The target is the acyl-coenzyme A thioesterase THEM4 from Desulfuromonadaceae.

Target sequence: MTNEGLTGVEADGQCFVCGRLNERGLQAVFQVDRDRQQSSCRIALPDGFQGWSDMVHGGILSTLLDEACIYACRSVGEQFVTAELTVKFRKPVHIGDEMEIVGDLLEQRKRLFKARAQIMVGGVVHAEATAKVFALDEKG

Starting nanobody, numbered sequentially along the chain: EVQLVESGGGLVQTGDSLRLSCAASGSIPENFSAAWFRQAPGKQRELVARVFRGGSLYYADFAKVRFTISRDTAKQTVYLQMSSLRPEDTAVYYCAVKEEFEWYWGQGTQVTVSS

Predicted starting complex, target first:
Amino acid sequence: MTNEGLTGVEADGQCFVCGRLNERGLQAVFQVDRDRQQSSCRIALPDGFQGWSDMVHGGILSTLLDEACIYACRSVGEQFVTAELTVKFRKPVHIGDEMEIVGDLLEQRKRLFKARAQIMVGGVVHAEATAKVFALDEKG
Amino acid sequence: EVQLVESGGGLVQTGDSLRLSCAASGSIPENFSAAWFRQAPGKQRELVARVFRGGSLYYADFAKVRFTISRDTAKQTVYLQMSSLRPEDTAVYYCAVKEEFEWYWGQGTQVTVSS
Repeated sequence: MTNEGLTGVEADGQCFVCGRLNERGLQAVFQVDRDRQQSSCRIALPDGFQGWSDMVHGGILSTLLDEACIYACRSVGEQFVTAELTVKFRKPVHIGDEMEIVGDLLEQRKRLFKARAQIMVGGVVHAEATAKVFALDEKG
Repeated sequence: EVQLVESGGGLVQTGDSLRLSCAASGSIPENFSAAWFRQAPGKQRELVARVFRGGSLYYADFAKVRFTISRDTAKQTVYLQMSSLRPEDTAVYYCAVKEEFEWYWGQGTQVTVSS
């Protein structure tokens, strides 16, 4: 992942998904419920994020699912990296669809975490993922 | 669809122990994820401890030393063993079970710790 050997990462506001300073990104806002150990976000994407005509690119959906998993882990820690993400696309998400995205912490064992996420439109699951996530040492 | 009944609360003195039980009924997985939450007067509900489906455990900082969560999957029951109770542990304690992305809550059981 990084030439720094996973001993440290820093946020600079430029994350493609949640970065407030990234004008080319999605600027998604995730809420973290520390007690429920869950994350959530509601977002609709404008033109420019499609794969096929009028359909949000599957890769873009994958970034949202990955982010939801990471934010779910942040209910119990600060720095995480995704080691594995498995995405299932069930139904298309169209440009302008209101997405409800939920991340959920499934397991934690020392530095290894498992999480899952779903993207829903109108209460119906359109895409979902599971992730293996690794907690980083704060100093290395 | 899932119903939870807590028991074991009561009035105790500082230093006492209590064991809370929560019986779950309805359609839940045998290796269900469960948790105990608490809510003191005027405060928000907070997570005390959780057992994940895979059996790993989580404890809030205030609970790590004094409380133990356990699960009996055959009886569909979750327990919270509390020891060395303090007045600040006074709260309504809620059992919760995780089904998909939703938490299902019991009605709560009052624990009052006098000084």

All structures and binding outcomes here are computed predictions, and none has been tested by experiment.

Q: In the first round, is G55->K predicted to help or hurt the starting nanobody?

A: It is predicted to hurt, badly. G55, in the binder's CDR2, only grazes the target's E107. A lysine might seem a natural partner for that glutamate, but the variant has no reliable modelled placement on the target. Glycine permits backbone angles that other residues resist, so the loop may need it to hold its shape. The starting design remains the current lead.

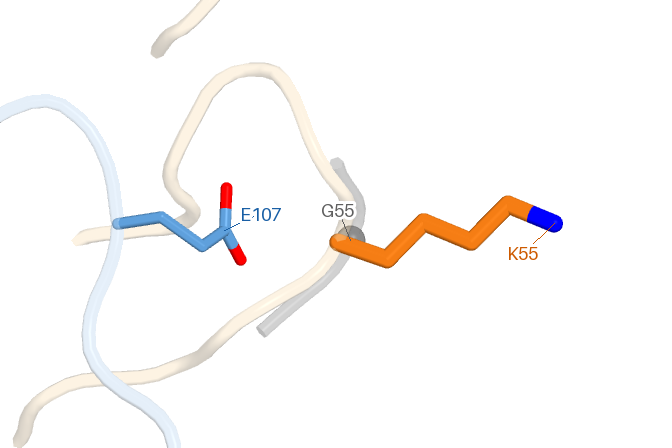
G55->K near the target's E107, overlaid on the earlier pose, with the old side chain gray, the new one orange and target residues blue. In every panel, a dashed line is a polar contact in that particular model; the text counts only contacts that most of the models share.

Q: How is the K98->V variant expected to bind compared with the current lead?

A: More weakly, by the prediction. The binder's K98, in CDR3, forms a salt bridge with D104 on a target strand. Valine is short and uncharged, so it cannot make that pairing, and the variant's position on the target becomes uncertain. The missing charge is the likely cause, and K98 stays.

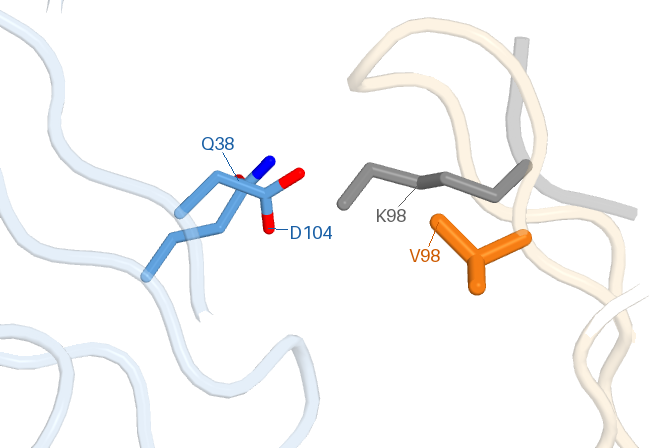
K98->V with the target's Q38 and D104.

Q: Up, down or flat: where does predicted binding go with W103->Q?

A: Down, a long way. W103 in the binder's CDR3 lies against R36 in a target loop and hydrogen-bonds to its backbone. Glutamine can also donate a hydrogen bond, yet no convincing complex emerges. Arginine stacks well on aromatic rings, which suggests that the flat face is what glutamine fails to replace. The edit is dropped.

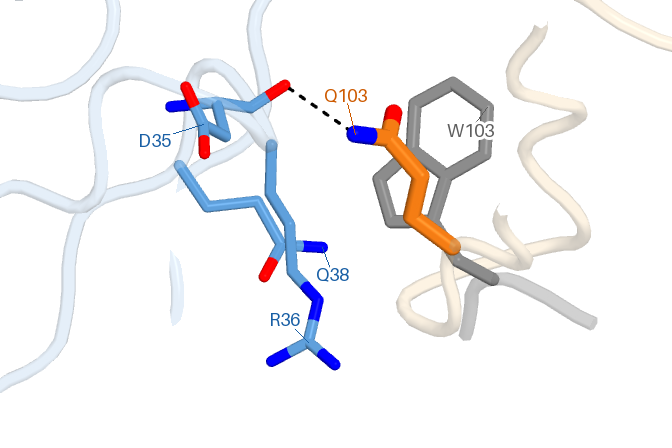
W103->Q with the target's D35, R36 and Q38.

Q: Would the binder be expected to bind better or worse after F52->L?

A: Much worse, according to the model. The binder's F52, in CDR2, rests across the target strand from L105 through L106 and E107 to Q108. Leucine is still hydrophobic, but it leaves the docking unresolved. Covering that stretch probably takes a broader, flatter side chain, so F52 is retained.

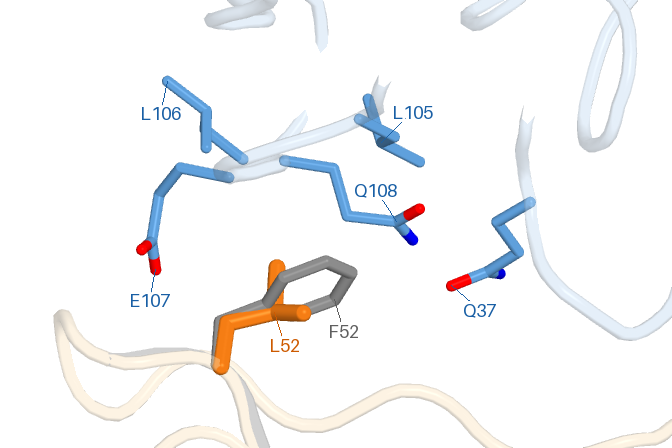
F52->L overlaid on the earlier pose, with the target's Q37 and L105 to Q108.

Q: Does the model say that G55->R + E100->Y helps or hurts?

A: It hurts predicted binding severely. In the current lead, G55 sits at the fringe of the target's E107, while E100 in CDR3 holds the target's R116 through a salt bridge and a backbone hydrogen bond. The variant finds no dependable pose. It again replaces the glycine and also removes a charge pair, so either edit could be responsible. Neither is kept.

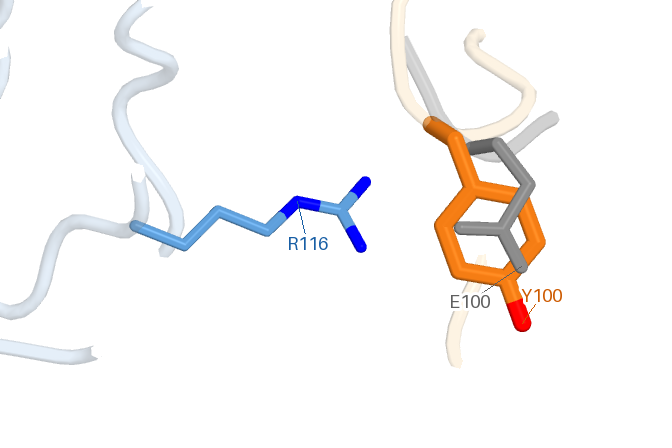
The E100->Y edit beside the target's R116, overlaid on the earlier pose.

Q: Describe the predicted binding of Y58->T + F101->L relative to the current lead.

A: It is far weaker. The binder's Y58, in CDR2, touches V76 on a target helix. F101, in CDR3, nestles against the target's V102, D104, R116, A117 and Q118, and its backbone hydrogen-bonds to Q38. With both rings exchanged for smaller side chains, the model cannot settle on a complex. Lost packing is a plausible reason, though the blame cannot be divided between the edits. Both are discarded.

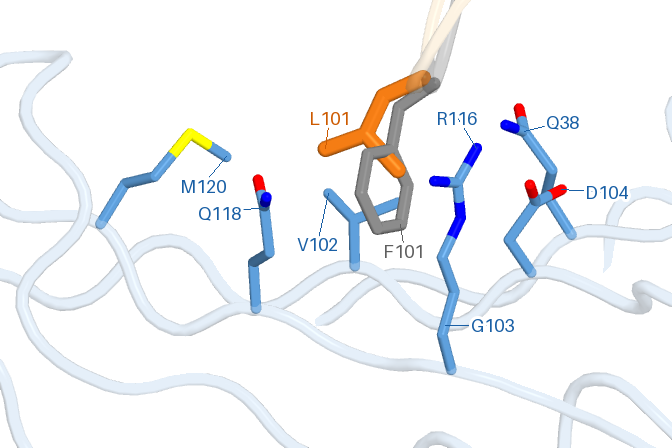
The F101->L edit overlaid on the earlier pose, among target residues including Q38, V102, D104, R116 and Q118.

Q: Does F101->W send computed binding up, down or leave it flat?

A: It stays about flat. Tryptophan keeps the same packing partners and the backbone bond to the target's Q38. Elsewhere, the binder's R45 gains a salt bridge to the target's D35, its L47 loses a backbone hydrogen bond to D35, and its K98 comes near the like-charged R116 of the target. These shifts may cancel out. The site seems to accept a larger ring without rewarding it, and the current lead keeps F101.

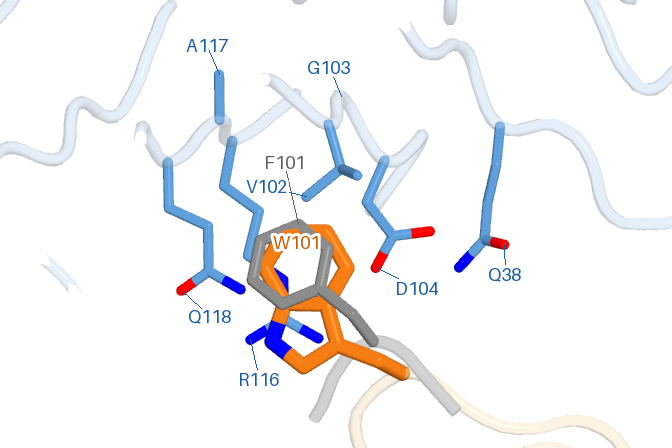
F101->W with the target's Q38, V102 to D104 and R116 to Q118.

Q: After F52->N, is the binder predicted to do better or worse?

A: Far worse. Asparagine puts a small polar group where the binder's ring covered the target's L105 to Q108, and no trustworthy pose results. Together with the leucine variant, this suggests that the strand needs the size and shape of a ring. F52 stays.

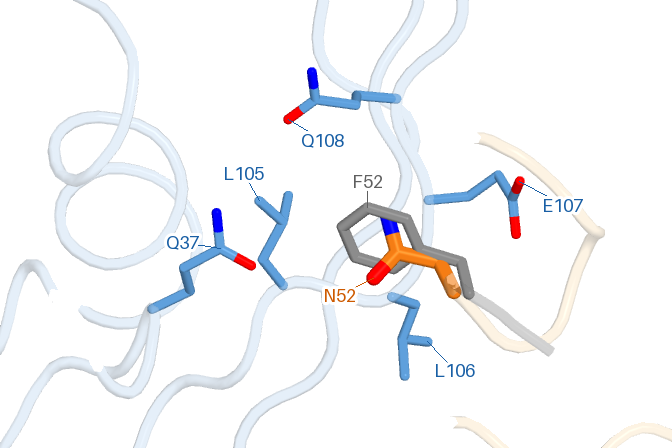
F52->N overlaid on the earlier pose, with the target's Q37 and L105 to Q108.

Q: Should S56->L help or hurt, going by the prediction?

A: It should hurt a great deal. The binder's S56, in CDR2, hydrogen-bonds to the target's E107 through both backbone and side chain, and also to the backbone of Q108. The leucine variant cannot be placed with confidence. Leucine has no hydroxyl, and its bulk may also keep the loop from approaching the strand. The serine is retained.

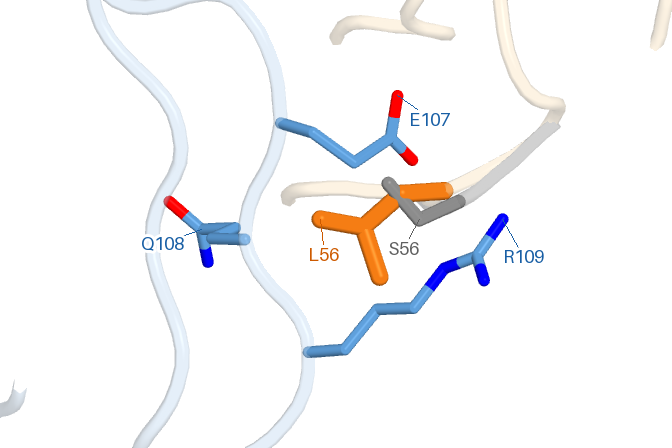
S56->L overlaid on the earlier pose, with the target's E107, Q108 and R109.

Q: How does the W103->F variant's modelled binding compare with the current lead's?

A: It is predicted to bind more tightly. Phenylalanine still leans on the target's R36, although it gives up tryptophan's hydrogen bond to that residue's backbone. Set beside the glutamine result, this points to the aromatic face as the useful feature. The contacts do not show why the smaller ring does better. This variant becomes the current lead.

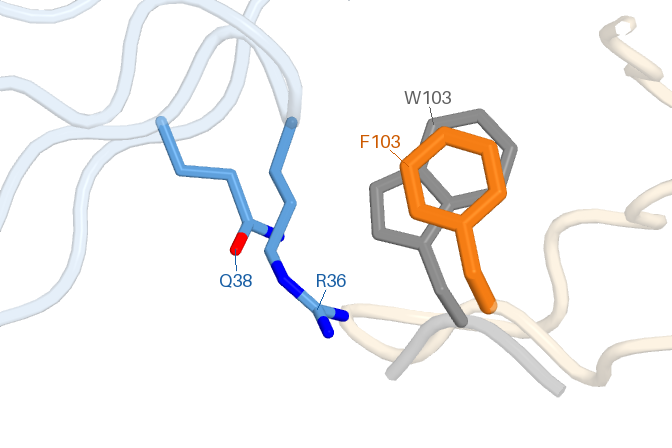
W103->F with the target's R36 and Q38.

Q: Up, down or flat: what is the predicted effect of R50->M + L57->I?

A: Down, steeply. Both positions lie in the binder's CDR2, where R50 hydrogen-bonds to the target's Q37 and L57 just brushes its Q108. The variant has no well-defined pose. Methionine cannot supply arginine's hydrogen bond, which makes it the likelier culprit, but isoleucine's branching near the backbone could also disturb the loop. Neither edit carries forward.

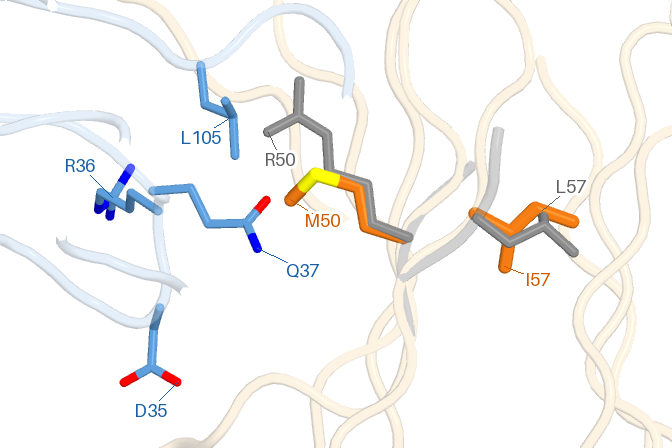
R50->M + L57->I overlaid on the earlier pose, with the target's D35, R36, Q37 and L105.

Q: Is binding expected to be better or worse with E100->Y alone?

A: Much worse, in the prediction. The binder's E100 pairs with the target's R116, and with tyrosine there the binding arrangement is no longer clear. This time the edit is isolated, so it is enough by itself to cause a large drop. R116 apparently needs a negative partner here, and a ring is no substitute. E100 stays.

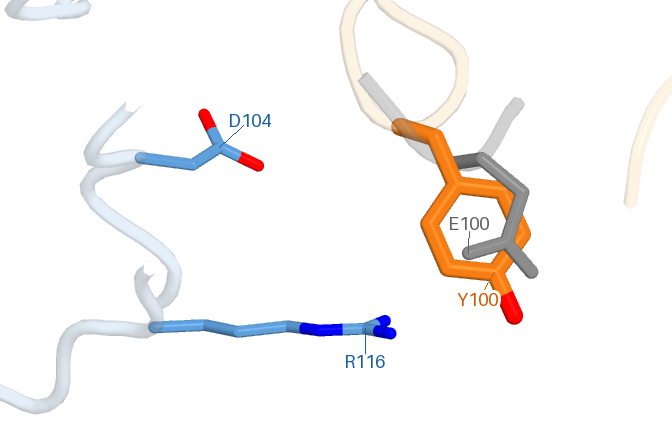
E100->Y with the target's D104 and R116.

Q: Is F32->P + R53->T modelled as helping or hurting?

A: It helps predicted binding. Position 32, in the binder's CDR1, makes no lasting contact with the target as either phenylalanine or proline. Position 53, in CDR2, only skims the target's E107 before and after. The contacts therefore do not explain the gain. Proline might stiffen its loop, but neither edit can be credited separately. Both enter the current lead.

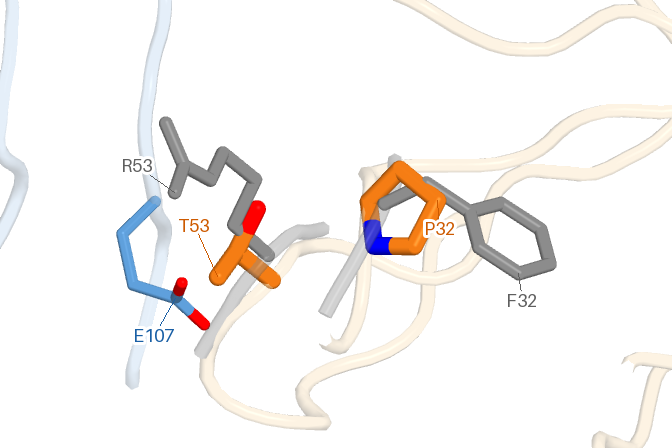
F32->P + R53->T, with the target's E107.

Q: Describe how the Y58->L variant is expected to bind next to the current lead.

A: More tightly, the model suggests. In the current lead, the binder's Y58 contacts the target's V76 and Q108, whereas leucine contacts V76 and Q37. Nearby, the binder's F37 gains packing against the target's R36, and S56 against Q108. In exchange, L47 loses its packing on Q37, R50 its hydrogen bond to the L105 backbone, and S56 its backbone bond to E107. A compact hydrophobic side chain may let the surfaces settle together more comfortably. The current lead now includes L58.

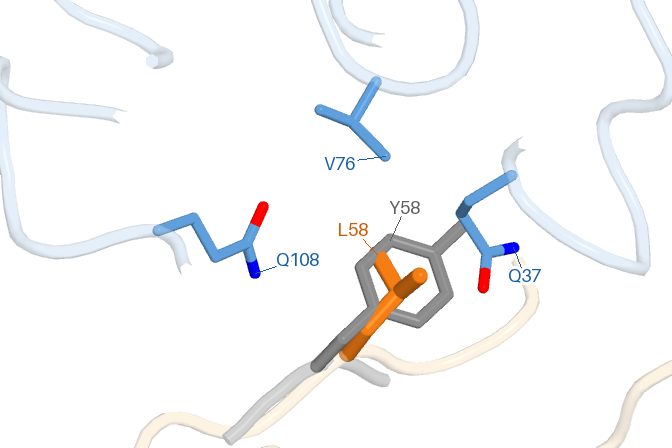
Y58->L with the target's Q37, V76 and Q108.

Q: With R50->K, does predicted binding go up, go down or stay flat?

A: It goes sharply down. The binder's R50 hydrogen-bonds to the target's Q37. Lysine preserves the positive charge, yet the model finds no credible pose. Charge alone seems insufficient, and arginine's reach and flat, multi-donor tip probably matter, which would also fit the earlier methionine variant. R50 is kept.

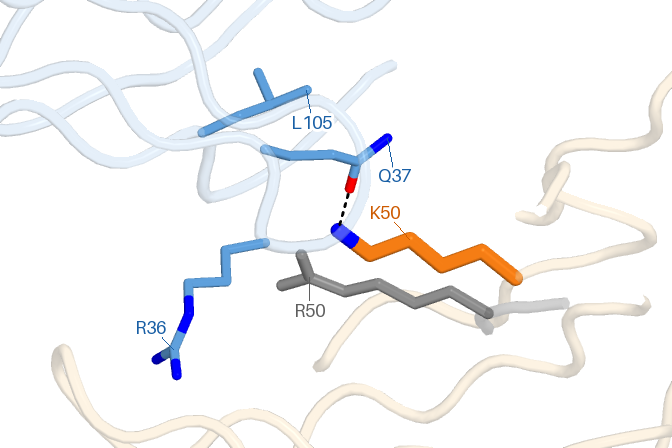
R50->K with the target's R36, Q37 and L105.

The best design overall carries F32->P + R53->T + Y58->L + W103->F. It is predicted to bind far better than the starting nanobody, and its interface is modelled with confidence.

Final sequence: EVQLVESGGGLVQTGDSLRLSCAASGSIPENPSAAWFRQAPGKQRELVARVFTGGSLLYADFAKVRFTISRDTAKQTVYLQMSSLRPEDTAVYYCAVKEEFEFYWGQGTQVTVSS

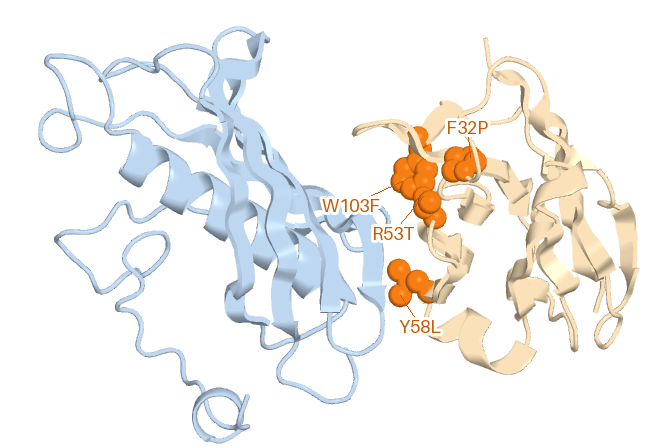
The final complex, with the target pale blue, the binder pale orange and the side chains that differ from the start as orange spheres.

For this target, the predictions favor a binder that combines aromatic packing with well-placed polar partners. In CDR3, they favor positive K98 opposite the target's D104, negative E100 opposite R116, phenylalanine or tryptophan at 101 against the strands around V102 and Q118, and phenylalanine at 103 against R36. In CDR2, they favor R50 for the target's Q37, the F52 ring across L105, L106 and Q108, a small hydroxyl-bearing S56 at Q108, and leucine at 58 against Q37 and V76. The backbones of the binder's G54 and L57 add hydrogen bonds to R109 and Q108, while framework F37 and L47 cover the target's D35 and R36. P32 and T53 are supported only as a pair.

The predictions argue against removing either salt bridge, giving up the rings at 52 or 103, and putting lysine at 55 or leucine at 56. Even mild-looking swaps, such as lysine for R50 or leucine for F52, are predicted to be very costly.